Computed substitutions in a minibinder against the Val60–Arg77 helix of a Variovorax monooxygenase-family protein

His65 is the most distinctive residue of this site: an aromatic, partly polar side chain on a target helix that also presents acidic Glu61, oily Val60 and Met64, and basic Arg68 and Arg77. The target was an antibiotic biosynthesis monooxygenase family protein from Variovorax, possibly one domain of it. The binder was a 93-residue helical minibinder. All structures and outcomes here were computed, not measured.

Target sequence: MIVEVAEFRVKAEDHAEFGKALATGVEKFLSRSRGYRSHRILGGIESLGRYLLVVQWESVEDHMHGFRGGPTFADWRAIISPFFVQPPKMEHFAISDES

Starting binder sequence: LRPLTMADFKRVLRYAREFAAQGGEGPSPEATLERLLAFMRRRGAGLLARRFRQFLEEERDDPLEYFRQFWAIARYQAAREAAARRRGRPPHR

Predicted starting complex, target first:
Amino acid sequence: MIVEVAEFRVKAEDHAEFGKALATGVEKFLSRSRGYRSHRILGGIESLGRYLLVVQWESVEDHMHGFRGGPTFADWRAIISPFFVQPPKMEHFAISDES
Amino acid sequence: LRPLTMADFKRVLRYAREFAAQGGEGPSPEATLERLLAFMRRRGAGLLARRFRQFLEEERDDPLEYFRQFWAIARYQAAREAAARRRGRPPHR
């Protein structure tokens, strides 16, 4: 198990449209990838143009190779990337409070 | 070159964990990548090393940032493996 956290920056006036686009991209592509377990979409309150996508994957290989190197990654990026004002920032986390 | 498969990716990550356990990190992500690829070539995995480089070059956002994250994961996994091995040692009397 590993957690991906991706940060997206978009124009504040686009926050509602981006939230819908991100949810659509997850539904159509991300959630159908091998090893996907769950996700959360977090919209910024202090910064309307900030979003976090939190995804739990069975393995790092499922995310880093299976999804990011997979056949639908370009389709995923085509939905969300028109909104980006800067490249996404993404990191991996281990769940520290599970046994 | 054929595409890097999931099995190939797991093999590269295994080499990366081995190299990390030996303290193989360079002064930058780019230097670390070159050192890892050289390590793989010395172990007879030159073709796999070329496939991994090709796979990175196809990364749409930032190949070196992708590798930085890959290496950080390999280091983390190597440290966990070492810690688990120590906990598995026979208990003292």

In the starting model, binder helix 1 lay against Glu61 and His65 through Met6, Phe9, Lys10 and Leu13, while Leu4 made a backbone hydrogen bond to His65. Phe55 on helix 3 covered His65 and Gly69. In the following loop, Glu59 and Asp61 paired with target Arg68 and Arg77, and Arg60 lay on Phe73. Helix 4 contributed Tyr66, Gln69, Ile73 and Tyr76, reaching from Met64 to Ala94. Each mutant below was compared with the best design so far.

The first mutant carried K10S on helix 1 and Q54R on helix 3. By the model's reckoning, it was a stronger binder than the starting design, and both substitutions were carried forward. Lys10 had only packed against target Glu61, whereas Ser10 also hydrogen-bonded to it. A small polar residue probably suited this acidic spot, but position 54 had no steady target contact before or after, and the two effects were not separated.

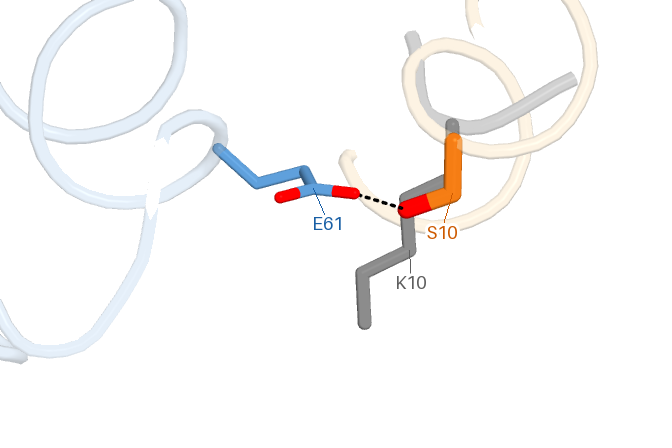
Close-up of K10S, with the old side chain in gray, the new one in orange and the target's Glu61 in blue. Dashes in these pictures mark polar contacts in a single prediction; a bond that most other predictions lack is treated as absent in the text.

The next mutant combined F9I and L13V, both on helix 1. Compared with the best design so far, it was predicted to reduce affinity for the target by a wide margin, and it was dropped. Phe9 had covered Glu61, Met64 and His65, and Leu13 had rested on Val60; neither replacement was placed reliably by the model. Both new side chains were smaller, which may have left the helix poorly anchored, though the pair cannot be split.

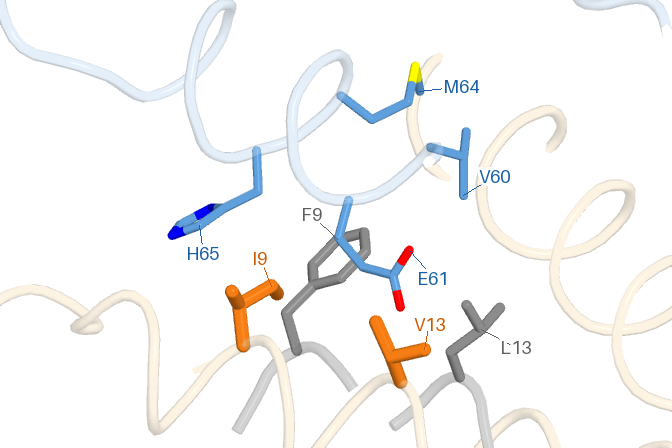
Close-up of F9I and L13V near target residues Val60, Glu61, Met64 and His65.

L4K, in the loop before helix 1, was then paired with Y66F on helix 4. The predicted call was a large reduction in binding, so the best design stayed unchanged. Lys4 lost the backbone hydrogen bond to His65 and kept only a marginal contact there. Phe66 still lay on Met64 and Arg68 but, without a hydroxyl, could not hydrogen-bond to the backbone of Met64. Either loss may have contributed.

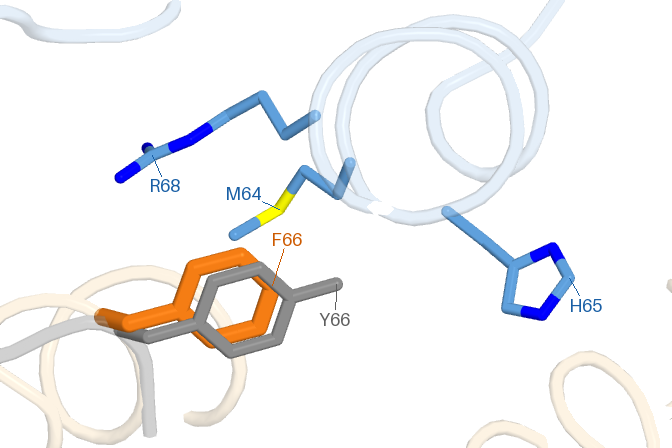
Close-up of Y66F near target residues Met64, His65 and Arg68.

F9Y was tested alone on helix 1. Had it been adopted, the target was expected to be held more weakly, so Phe9 was retained. Tyr9 still touched Glu61 and His65 but lost Met64, while Leu13 gained a contact with Glu61. The added hydroxyl was perhaps less welcome than a plain aromatic ring beside oily Met64.

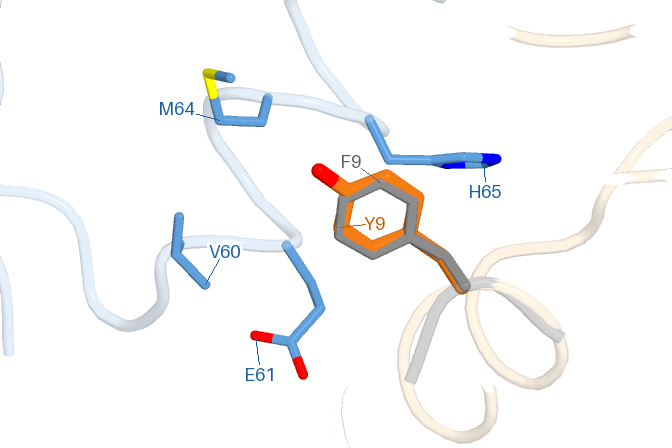
Close-up of F9Y near target residues Val60, Glu61, Met64 and His65.

F70M changed a helix 4 residue at the margin of the interface. After this substitution, the predicted affinity for the target was lower, and Phe70 was kept. Both Phe70 and Met70 made only slight contact with Met64, and Leu13 even gained packing on Glu61. The contacts therefore do not explain the result.

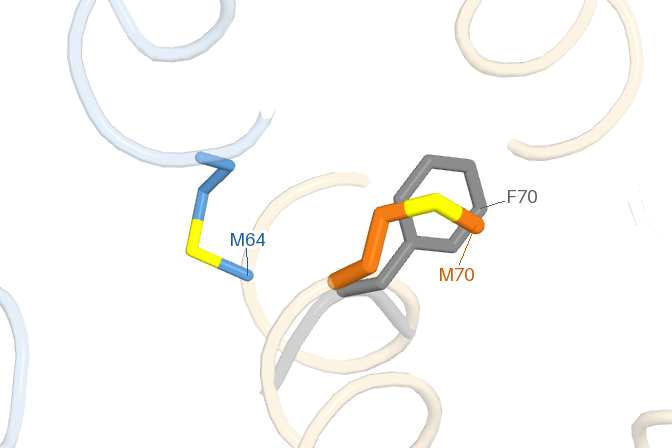
Close-up of F70M near the target's Met64.

M6F on helix 1 was joined with F55W on helix 3. The predicted outcome was a loss of binding to the target, and neither substitution was kept. Phe6 reached more of the target than Met6 had, touching Arg34 and Asp62 as well as Glu61. Trp55 held on to His65 but lost Gly69, perhaps because its bulkier ring fitted less well there. Which change did the harm remains unresolved.

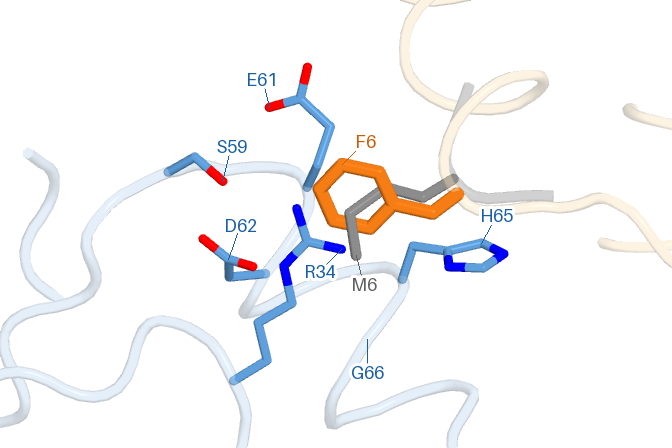
Close-up of M6F near target residues including Arg34, Glu61, Asp62 and His65.

I73V and R80E, both on helix 4, were made together. By the model's reckoning, this mutant was about as good a binder as the best design so far, which was left as it was. Val73 kept the contacts of Ile73 with Val60 and His92 and added Ile2, consistent with a site that accepts either branched, oily side chain. Position 80 had no steady contact with the target in either form.

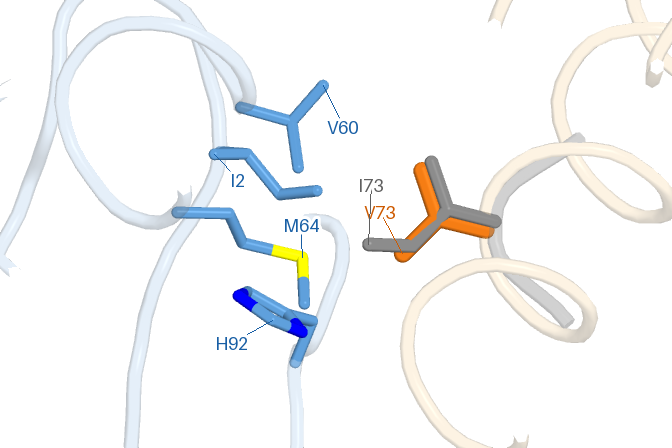
Close-up of I73V near target residues Ile2, Val60, Met64 and His92.

D61E lengthened an acidic side chain in the loop after helix 3. Compared with the best design so far, it was predicted to preserve affinity for the target, and Asp61 was retained. Both residues formed a salt bridge with Arg77. The shared negative charge probably mattered more here than the difference in length.

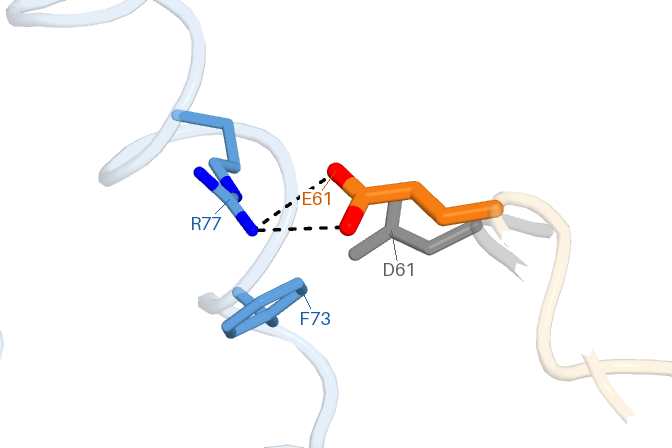
Close-up of D61E near target residues Phe73 and Arg77.

L13K put a charged residue in the middle of helix 1. The predicted call was a large reduction in binding, and Leu13 stayed. Leu13 had packed on Val60, while the model found no dependable position for Lys13. A positive charge was likely a poor substitute for an oily side chain facing valine.

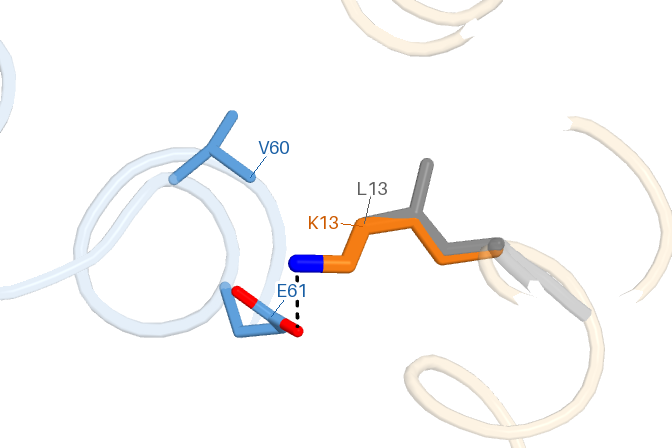
Close-up of L13K near target residues Val60 and Glu61.

M6F was tried again, this time with F55G. Had the pair been adopted, the target was expected to be held more weakly, so neither was kept. Phe6 gained contacts with Arg34, Asp62 and His65, including a backbone hydrogen bond to His65. Gly55, having no side chain, gave up the contacts of Phe55 with His65 and Gly69, and Phe9 lost Met64. The gains around position 6 evidently did not offset the mutant's losses, although the two substitutions were not separated.

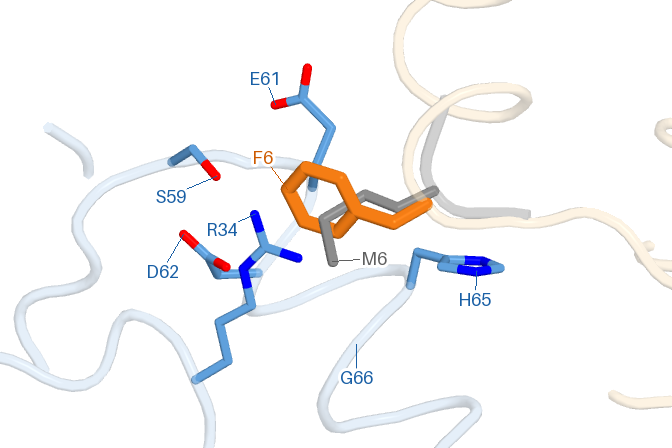
Close-up of M6F, made alongside F55G, near target residues including Arg34, Glu61, Asp62 and His65.

Y66G removed the whole side chain of Tyr66 on helix 4. After this substitution, the predicted affinity for the target was lower, and Tyr66 was retained. The hydrogen bond to the backbone of Met64 disappeared, as did the packing on Arg68. Glu59 and Asp61 gained salt bridges with Arg68, but these apparently did not make up for the missing ring and hydroxyl.

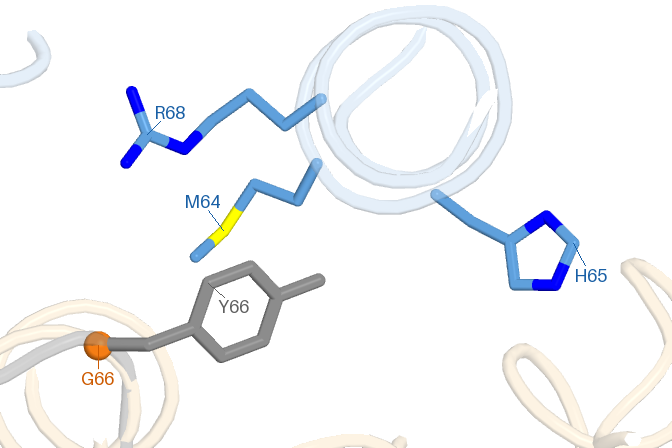
Close-up of Y66G near target residues Met64, His65 and Arg68.

Y76N replaced an aromatic residue towards the end of helix 4. The predicted outcome was a large loss of binding to the target, and the substitution was discarded. Tyr76 had packed on Ala94, and Asn76 made no steady contact. Ser10 also lost its contacts with Glu61, and Gln69 its hydrogen bond to Arg68. The smaller, more polar side chain probably covered Ala94 poorly, but that single contact seems too modest to account for the whole drop.

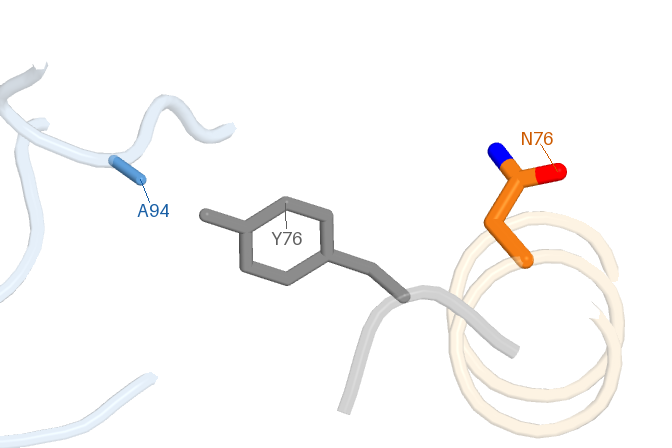
Close-up of Y76N near the target's Ala94.

L4I in the first loop was combined with F55W on helix 3. By the model's reckoning, this mutant was a weaker binder than the best design so far, and it was not carried forward. Ile4 kept the backbone hydrogen bond to His65 and added packing on it. Trp55 again kept His65 but lost Gly69. The larger ring is a plausible cause, though the pairing leaves this unproven.

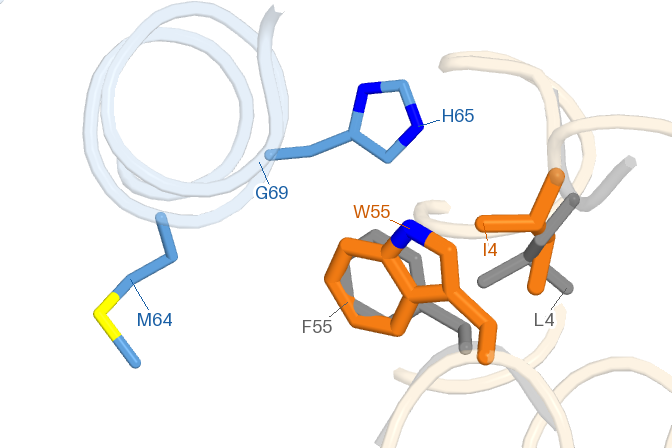
Close-up of L4I and F55W near target residues Met64, His65 and Gly69.

Y76E placed an acid at the position facing Ala94. Compared with the best design so far, it was predicted to reduce affinity for the target greatly, and Tyr76 was kept. Glu76 only grazed Ala94. A charged side chain was probably a poor match for a small, nonpolar neighbour.

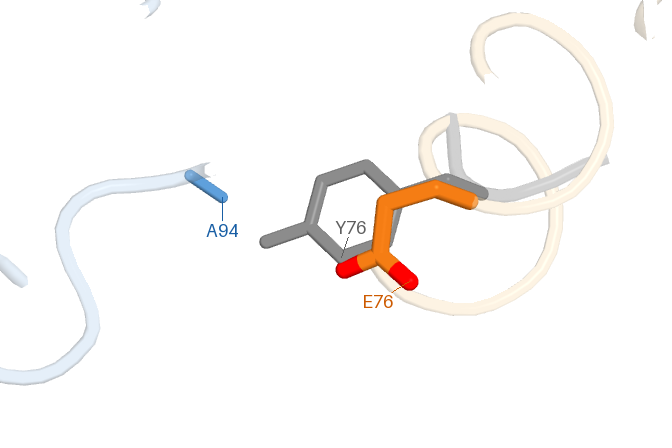
Close-up of Y76E near the target's Ala94.

E59L and R60F changed two adjacent loop residues, from charged to oily. The predicted call was enhanced binding, and both substitutions were carried forward. Leu59 packed on Gly69, where Glu59 had made only a faint contact with Arg68; Phe60 packed on Arg68, where Arg60 had held nothing steadily. Removing a positive charge near the target's arginines may have helped. The gain came despite the loss of the salt bridge between Asp61 and Arg77, and it belongs to the pair.

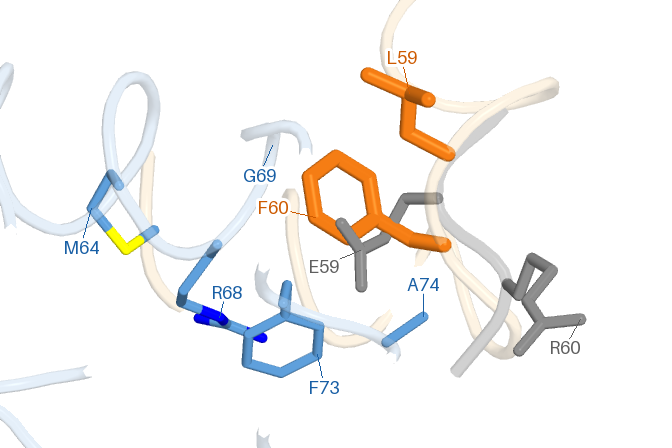
Close-up of E59L and R60F near target residues Met64, Arg68, Gly69, Phe73 and Ala74.

M40I altered helix 2, away from the target. With it adopted, the target was expected to be held more tightly, and Ile40 was carried forward. Neither Met40 nor Ile40 touched the target steadily. Elsewhere, Phe60 moved from Arg68 to Phe73, Ala74 and Arg77, while Leu59 lost Gly69. Any benefit was presumably indirect, and the contacts do not show how it arose.

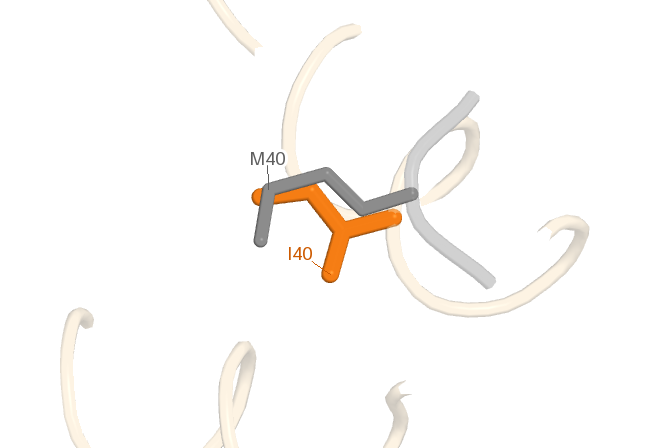
Close-up of M40I, with no target residue close enough to be drawn.

F55N was made alone on helix 3. After this substitution, the predicted affinity for the target was much lower, and Phe55 was retained. Asn55 barely reached His65 and lost Gly69, while Phe60 shifted back from Phe73, Ala74 and Arg77 to Arg68. A small polar side chain probably could not replace the broad, oily face of phenylalanine.

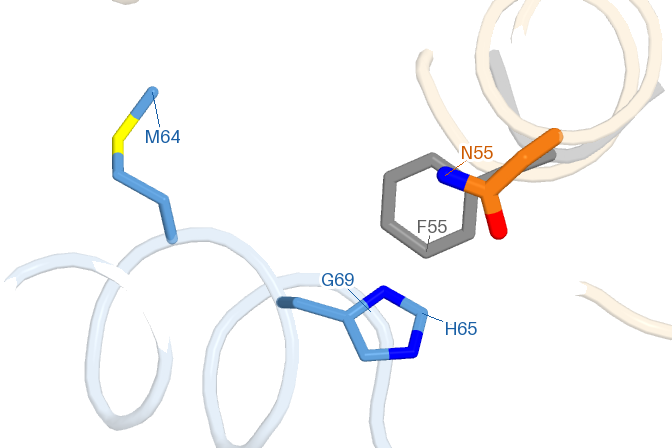
Close-up of F55N near target residues Met64, His65 and Gly69.

The best design overall was therefore the M40I mutant, carrying K10S, Q54R, E59L, R60F and M40I. It was predicted to bind far better than the starting design, with a confidently modelled interface. In it, Asp61 formed salt bridges with both Arg68 and Arg77.

Final binder sequence: LRPLTMADFSRVLRYAREFAAQGGEGPSPEATLERLLAFIRRRGAGLLARRFRRFLEELFDDPLEYFRQFWAIARYQAAREAAARRRGRPPHR

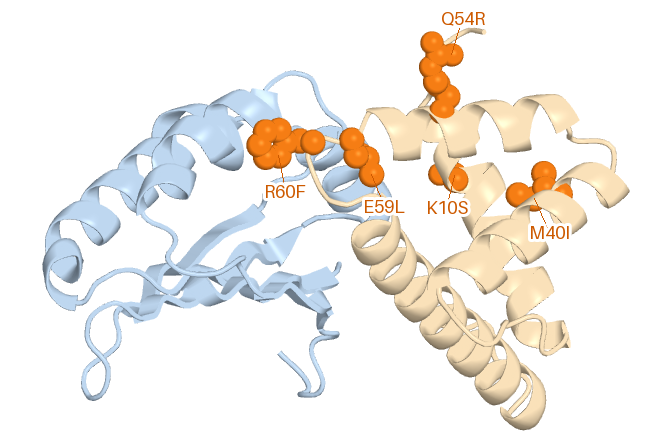
The whole final complex, with the target in pale blue, the binder in pale orange and the side chains that differ from the start as orange spheres.

For this target, the predictions favor an oily, well-filled helix 1: phenylalanine at position 9 over tyrosine, and leucine at 13 over lysine, set against Val60, Glu61, Met64 and His65. Serine at 10 suits Glu61, though its benefit was never separated from that of Q54R. Position 55 favors phenylalanine over His65 and Gly69; asparagine alone was costly, and mutants with tryptophan or glycine there also ranked lower, though always alongside another substitution. Tyr66 is worth keeping for both its ring and its hydrogen bond to Met64, and Tyr76 should not give way to asparagine or glutamate. Position 73 appears to tolerate isoleucine or valine. In the loop, an acid at 61 suits Arg77, with aspartate and glutamate about equal, while oily residues at 59 and 60 were favored as a pair. Finally, the results with F70M and M40I caution that residues with little or no target contact can still shift the prediction, for reasons the contacts do not reveal.